The target was dihydrofolate reductase from Bacillota.

Target sequence: MKAIVCVDQNWGIGKNNGLLFHIPSDLEYFKQITLGKTIVMGGNTLLSLPKSKPLPGRTNIVLSDIFTRNDCTVCPDITSLFRTLRNIPSQEIFIVGGAMFYKTMIDFCDYALITKVKKVCEDATVFFPNLDKMTNWELVEEGDLLEENGLYFQYTKYKNNDTKVFHIGDN

Starting minibinder sequence: MSKEEIDKKLELAEKGDGVALLQLVNRYAEKTGNKKAAYKLNQKAVEEGKYEEVRKKLLEVLA

Structure prediction before any mutation:
Amino acid sequence: MKAIVCVDQNWGIGKNNGLLFHIPSDLEYFKQITLGKTIVMGGNTLLSLPKSKPLPGRTNIVLSDIFTRNDCTVCPDITSLFRTLRNIPSQEIFIVGGAMFYKTMIDFCDYALITKVKKVCEDATVFFPNLDKMTNWELVEEGDLLEENGLYFQYTKYKNNDTKVFHIGDN
Amino acid sequence: MSKEEIDKKLELAEKGDGVALLQLVNRYAEKTGNKKAAYKLNQKAVEEGKYEEVRKKLLEVLA
């Protein structure tokens, strides 16, 4: 499975449950990558979406022990989540946040799609793991430098050379 | 939080801003220690349209 995220220069991803940046092309990139596939998120990320509803045109799976939903799959714990995910092709699974959920899942991702914005947001309060400090993560693709709305950004891809396997327990 | 801040965030939430509502809901959860009650306020707002009831509960705790 892959993580997908937009970061500032310090791997910041958000402030007060909101995004750091509004980059319409990056939103379209996210849509093109995930449409028709599976996105997996924490409970707060679902609630932060427009009208607190699942994103259309994708299978939405949520990790939460607090609520249930009629409009998406909610897994109450990590073991239940992995039981659900094992029936889905790994290349069709995208981890989409938030910060605690990325930290929980990153070791199980084989790739990370990182939109790097060339700015430091001093008000960032939540962060993605710094893959450049992790010896198992390798930068394997760098896109061209792009500009939109006065922001410079670059699409990148990281490969995990030591992807962990979640053990669902052998009963 | 001030009454004015709560009212502004609820106005944004009524227009569909999930982030504004989540900020209020998370603050309520922190003050009460009850995440399930906070989540039910989110549901009352977005699924039932009961924004005035939600506003009253938020003001009792956050104002």

All structures and effects on binding were computed, and none was tested experimentally.

## Candidate 1

Lys35→Pro, in the binder's third helix, was predicted to diminish binding greatly. The lysine had rested against target Ile66, whereas the proline variant could not be placed reliably on the target. Proline may have removed that contact or disturbed the helix. The starting design remained the parent, the design on which further edits were made.

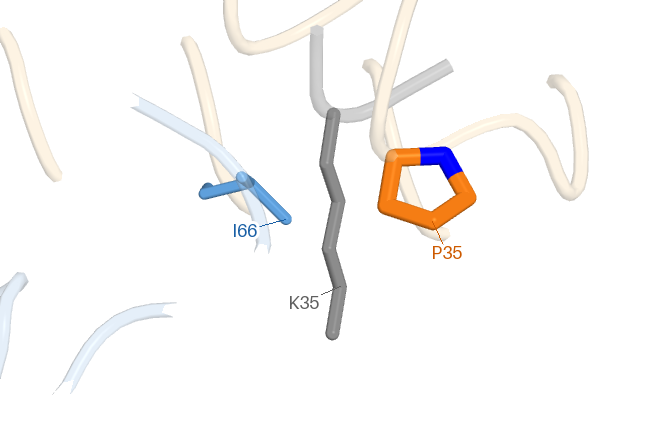
Lys35→Pro beside target Ile66, with the old side chain in gray, the new one in orange and the target in blue. These views use one predicted model apiece and draw its polar contacts as dashes; the text counts only contacts that most of the models share.

## Candidate 2

With Val19→Ala, in the second helix, predicted affinity increased greatly. Valine had lain against target Gly18, while alanine formed a hydrogen bond to target Ser48, backbone to backbone. The smaller side chain probably let the two main chains approach more closely. This candidate became the parent.

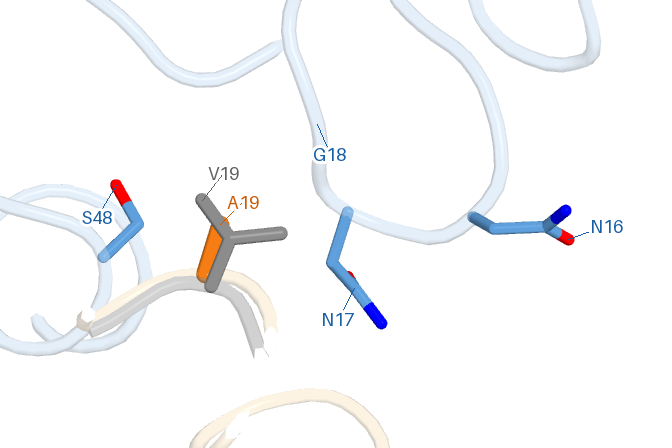
Val19→Ala with target Asn16, Asn17, Gly18 and Ser48.

## Candidate 3

Lys35→Pro, repeated on the new parent, came out far behind in the prediction. Again a complex with lysine against target Ile66 gave way to an uncertain arrangement, so binder Ala19 evidently did not offset the proline.

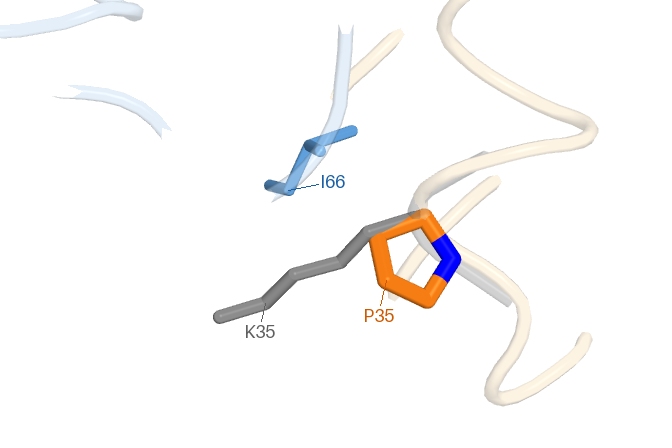
Lys35→Pro near target Ile66.

## Candidate 4

Lys36→Arg + Tyr39→Trp, both in the third helix, made the modelled interaction much weaker. Lys36 had only grazed target Asp65 and Ile66, while Tyr39 had nestled against target Leu47 and Phe67. The variant had no dependable binding mode. Tryptophan may have been too bulky for that hydrophobic patch, although this candidate did not separate the edits.

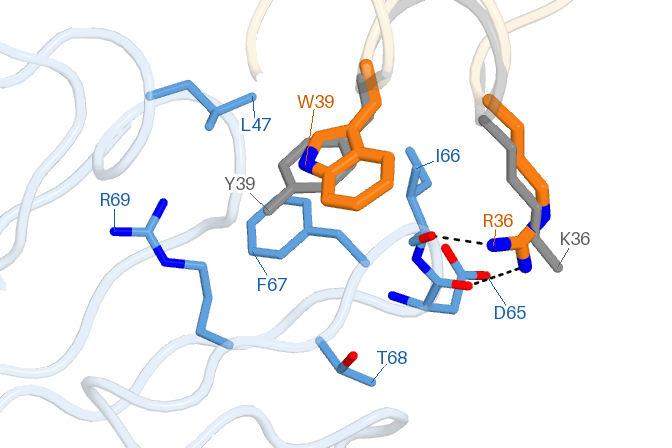
Lys36→Arg + Tyr39→Trp with target Leu47 and Asp65 through Arg69.

## Candidate 5

Predicted affinity decreased sharply with Asn26→Met + Lys36→Arg. Asn26, in the second helix, had made marginal contact with target Asn17 and Asn44, as had Lys36 with target Asp65 and Ile66. The variant's placement was unresolved, and such faint contacts did not explain so large a loss.

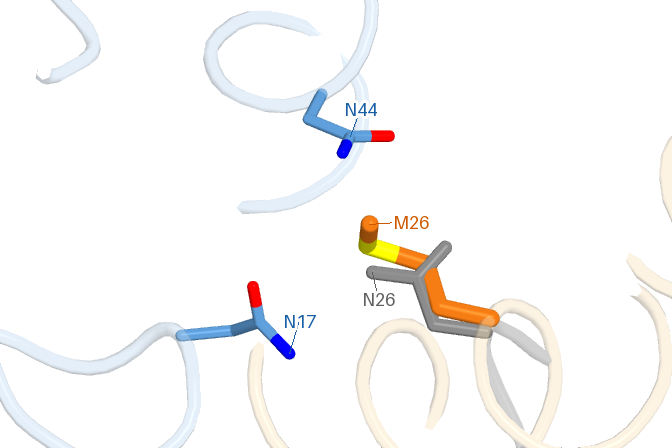
Asn26→Met, overlaid on the parent's pose, with target Asn17 and Asn44.

## Candidate 6

Ala19→Asp + Glu47→Leu fell far behind the parent in the prediction. Ala19 had supplied the backbone bond to target Ser48, and Glu47, in the third helix, a salt bridge to target Lys53. No reliable complex emerged. Either forcing a charge close to the target's backbone or removing the ion pair could have been responsible.

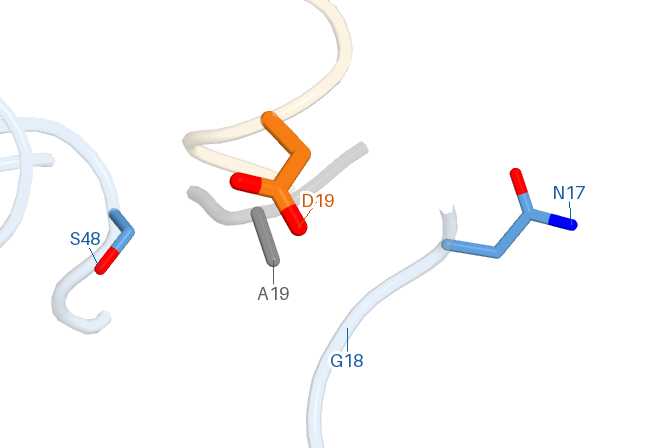
Ala19→Asp with target Asn17, Gly18 and Ser48.

## Candidate 7

Asn26→Met alone was predicted to diminish binding severely. The binder lost its defined position, showing that this edit was damaging even without Arg36. Although Asn26 had only brushed target Asn17 and Asn44, their polar amides may have been poor neighbours for a longer, hydrophobic side chain.

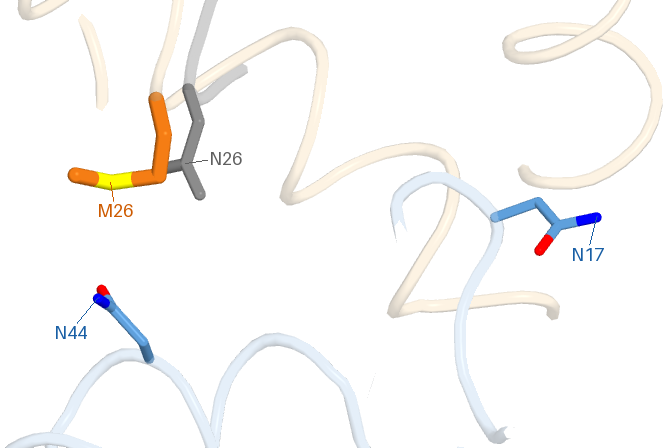
Asn26→Met beside target Asn17 and Asn44.

## Candidate 8

The modelled interaction became much weaker with Gln23→Ala + Glu47→Arg. Gln23, in the second helix, had touched target Asn16 and hydrogen-bonded to its backbone, which alanine's side chain cannot do. Arginine reversed the charge that had paired with target Lys53. Either change was a plausible cause, but the variant's geometry was too uncertain to interpret.

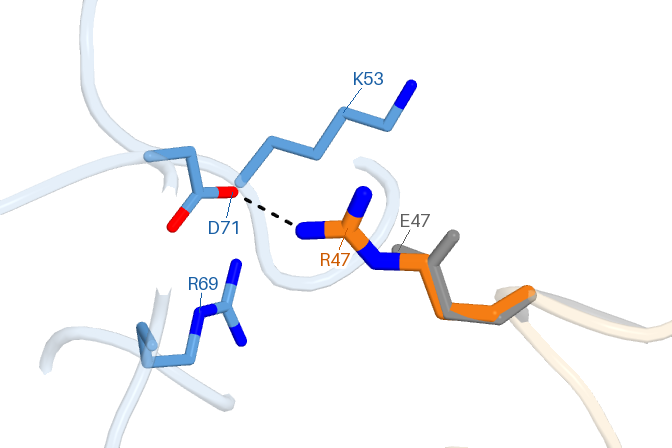
Glu47→Arg with target Lys53, Arg69 and Asp71.

## Candidate 9

Ala19→Pro + Gln43→His greatly decreased predicted affinity. Pro19 lost the backbone bond to target Ser48 and leaned on target Gly18, as valine had. In the third helix, His43 gave up glutamine's faint contact with target Arg69. Proline has no backbone amide hydrogen to donate, which suggested a cause, though a contribution from histidine could not be excluded.

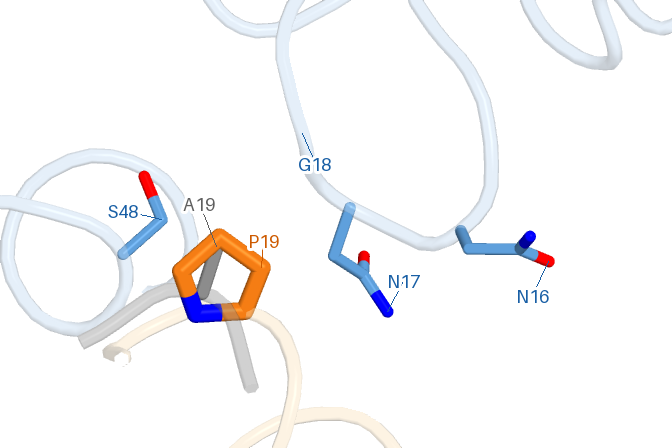
Ala19→Pro with target Asn16, Asn17, Gly18 and Ser48.

## Candidate 10

Leu22→Tyr + Gly49→Lys came out far behind in the prediction. Leu22, in the second helix, had sat among target Asn17, Asn44, Leu47 and Ser48, while Gly49, in a binder loop, had no persistent partner. The variant found no well-defined position. Crowding by the aromatic ring was one possible reason, and lost loop flexibility another.

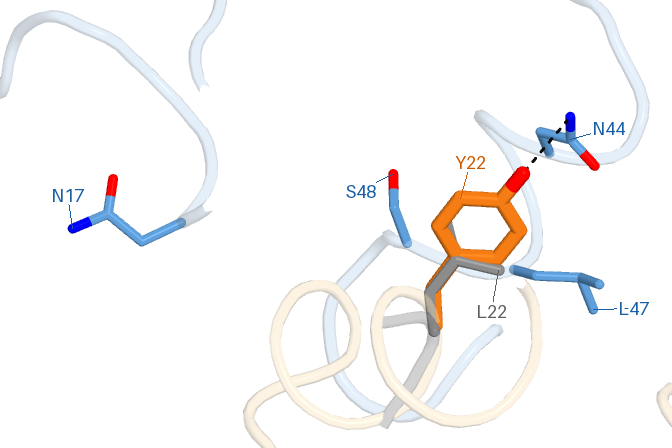
Leu22→Tyr among target Asn17, Asn44, Leu47 and Ser48.

## Candidate 11

Leu22→Asn + Lys36→Arg was predicted to boost binding. Asn22 lost leucine's contact with target Asn17 but stayed against Leu47 and Ser48, and it hydrogen-bonded to both the backbone and side chain of target Asn44. The binder's unedited Asn26 gained a bond to Asn44 as well. Where lysine had scarcely reached the target, Arg36 lay against Ile66 and bonded to the backbones of Asp65 and Ile66.

Both edits appeared to satisfy polar groups on the target, so neither could be credited alone. The result also suggested that tryptophan had been the liability in candidate 4. This design became the parent, carrying both edits forward with Ala19.

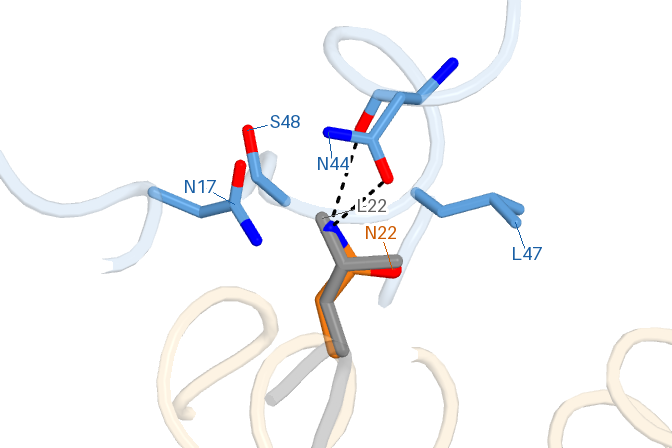
Leu22→Asn among target Asn17, Asn44, Leu47 and Ser48.

## Candidate 12

With Gly18→Ala + Asn26→Lys, both in the binder's second helix, predicted affinity dropped steeply. Binder Gly18 had skimmed the target from Leu47 to Ser52, and Asn26 had bonded to target Asn44. No trustworthy arrangement was obtained. There may have been no room for even a methyl group, or lysine may have disrupted the amide network.

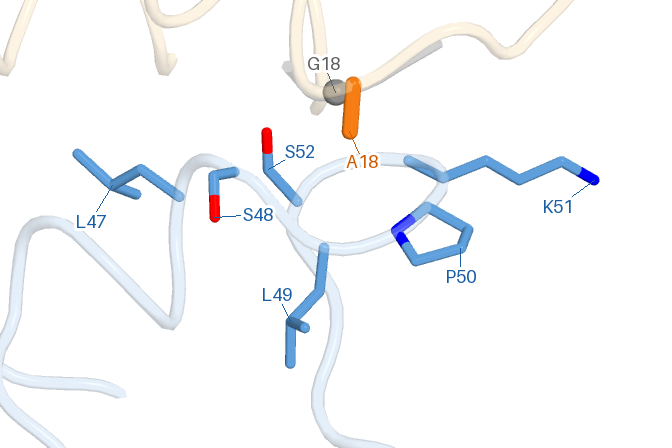
Gly18→Ala, overlaid on the parent's pose, with target Leu47 through Ser52.

## Candidate 13

Lys3→Asp + Asn22→Tyr left the modelled interaction far weaker. Position 3, in the first helix, had no lasting target contact in either form. Tyr22 touched target Asn17, Asn44, Leu47 and Ser48 and still hydrogen-bonded to Asn44, but the bond to that residue's backbone vanished, as did the one from binder Asn26. Broader packing apparently could not replace the network, although an indirect effect of Asp3 remained possible.

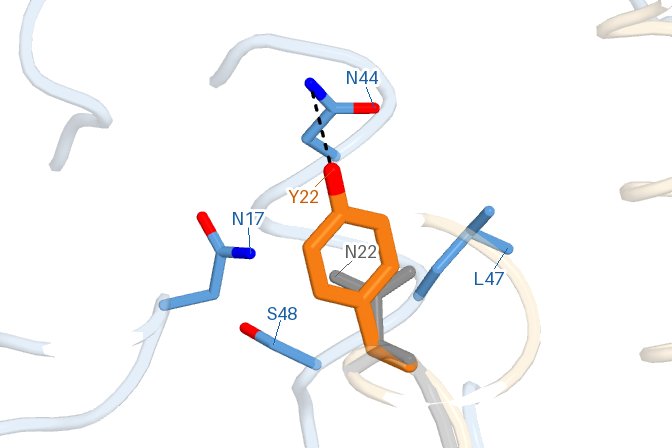
Asn22→Tyr among target Asn17, Asn44, Leu47 and Ser48.

## Candidate 14

Predicted affinity decreased with Gly16→Glu + Asn26→Leu. Glu16, in a binder loop, kept glycine's backbone bond to target Lys51 and added packing and a salt bridge there. Leu26 settled against target Asn17, but the bonds from binder positions 22 and 26 to the side chain of target Asn44 were lost. That loss probably outweighed any benefit of the new ion pair.

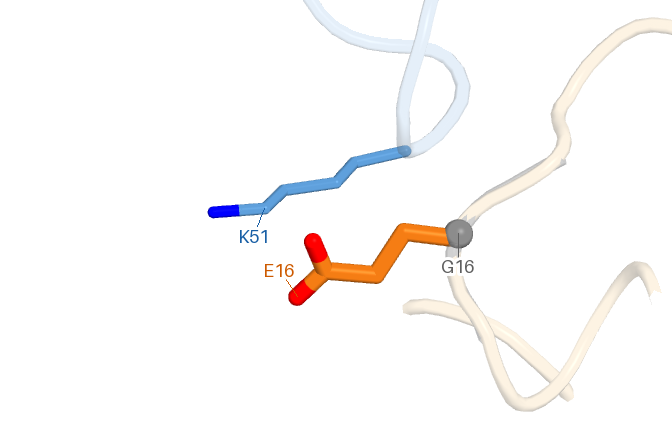
Gly16→Glu beside target Lys51.

## Candidate 15

Tyr39→Leu was predicted to diminish binding greatly. Without the tyrosine against target Leu47 and Phe67, the binder could not be positioned with confidence. Together with the tryptophan candidate, this suggested that the patch required tyrosine's size and shape rather than hydrophobicity alone.

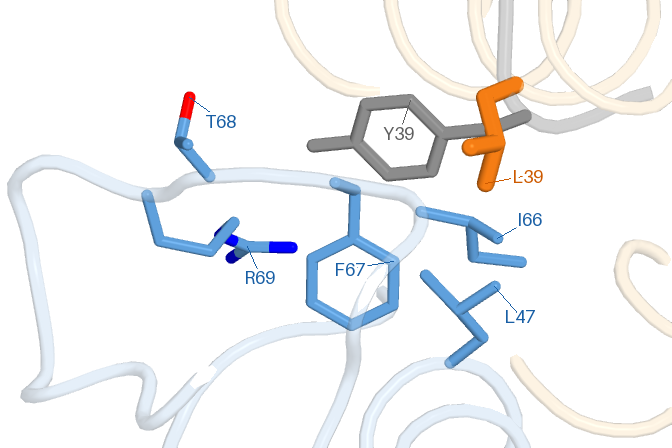
Tyr39→Leu with target Leu47 and Ile66 through Arg69.

## Candidate 16

In the prediction, Lys35→Val finished far behind the parent. Lysine had lain against target Ile66, and the variant's binding mode was unclear. Like proline, valine is short and less suited to a helix, so lost reach or lost helical stability could account for both results.

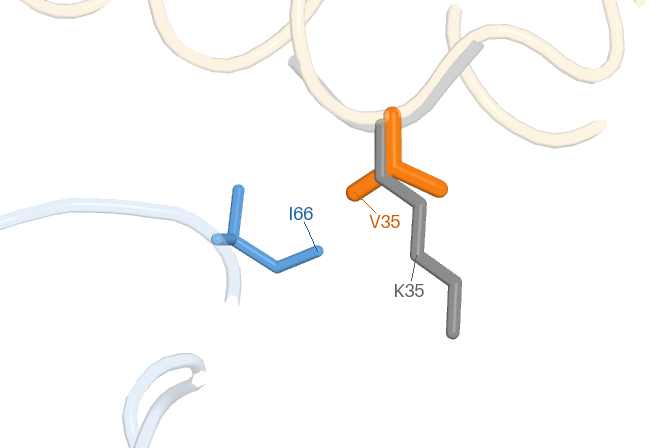
Lys35→Val, overlaid on the parent's pose, with target Ile66.

## Candidate 17

Arg36→Trp made the modelled interaction much weaker. Arginine had touched target Ile66 and bonded to the backbone there and at Asp65, whereas tryptophan yielded no convincing complex. A rigid indole probably could not reproduce the bonds of a guanidinium group on a flexible chain.

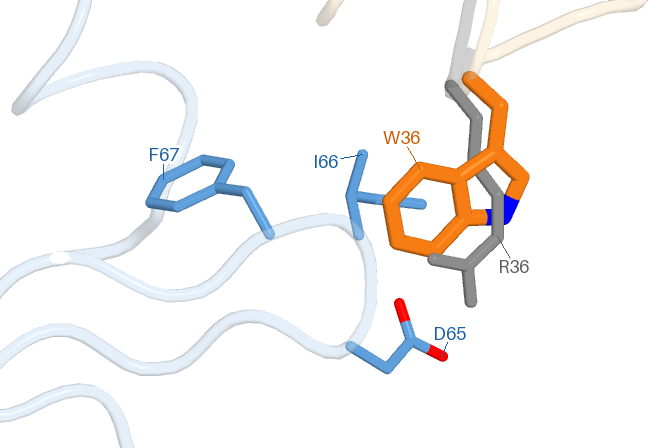
Arg36→Trp, overlaid on the parent's pose, with target Asp65, Ile66 and Phe67.

## Candidate 18

Glu47→Phe brought a large decrease in predicted affinity. It removed the carboxylate that had paired with target Lys53 and left the binder's placement doubtful. As a lone edit, it supported what candidates 6 and 8 had only suggested, that the negative charge here mattered.

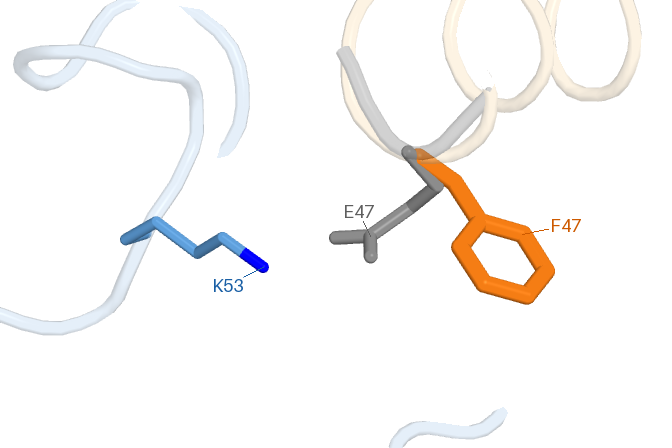
Glu47→Phe, overlaid on the parent's pose, with target Lys53.

## Candidate 19

Ala19→Ser left predicted affinity essentially unchanged. Serine kept the backbone bond to target Ser48 and added a hydrogen bond to the backbone of target Asn17. It seemed small enough to fit, but the new bond may only have repaid the cost of stripping water from its hydroxyl. The parent was retained.

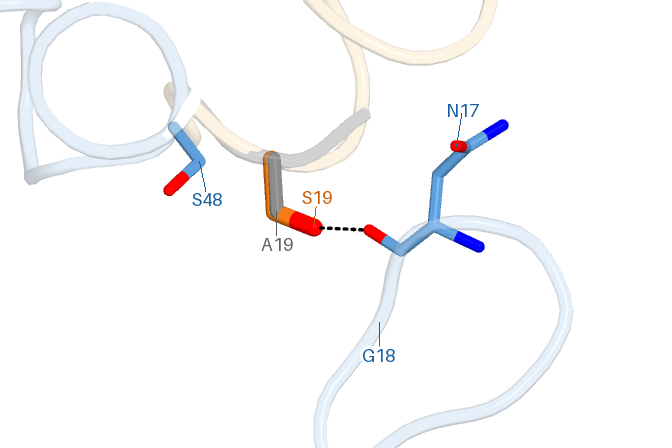
Ala19→Ser with target Asn17, Gly18 and Ser48.

## What the predictions favored

The best design was candidate 11, which carried Val19→Ala + Leu22→Asn + Lys36→Arg. It came out far ahead of the starting design in the prediction, with a confidently modelled interface.

Final sequence: MSKEEIDKKLELAEKGDGAALNQLVNRYAEKTGNKRAAYKLNQKAVEEGKYEEVRKKLLEVLA

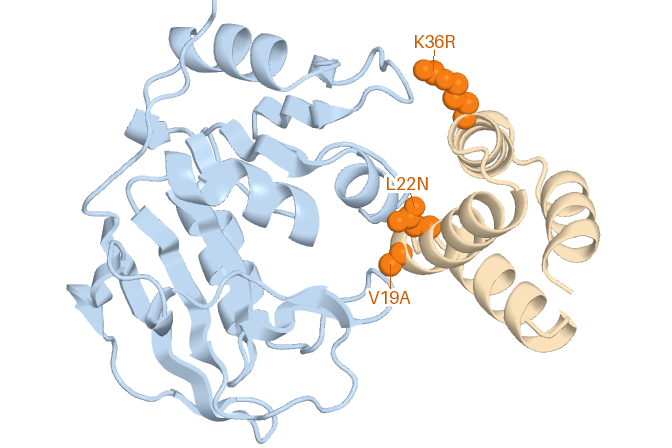
The final complex, with the target in pale blue, the binder in pale orange and the side chains that differ from the start as orange spheres.

On the binder's second helix, the predictions favored compact side chains. Alanine or serine at position 19 allowed the backbone bond to target Ser48, and asparagines at 22 and 26 together engaged target Asn44. Glycine at binder position 18 also appeared worth keeping, although it was never edited alone.

On the third helix, they favored Lys35 against target Ile66, Arg36 donating hydrogen bonds to the target backbone at Asp65 and Ile66, the ring of Tyr39 on target Leu47 and Phe67, and the acidic Glu47 opposite target Lys53. The interface was completed by the backbone bond from binder Gly16 to target Lys51, and by binder Asn42 and Val46, which met target Ser52 and were never varied.

Single edits argued against proline or valine at binder position 35, methionine at 26, tryptophan at 36, leucine at 39 and phenylalanine at 47, and against retaining valine at 19. Paired edits cast less certain doubt on aspartate or proline at 19, tyrosine at 22 and tryptophan at 39. Overall, the predictions favored close backbone approach and well-matched polar partners over added hydrophobic bulk.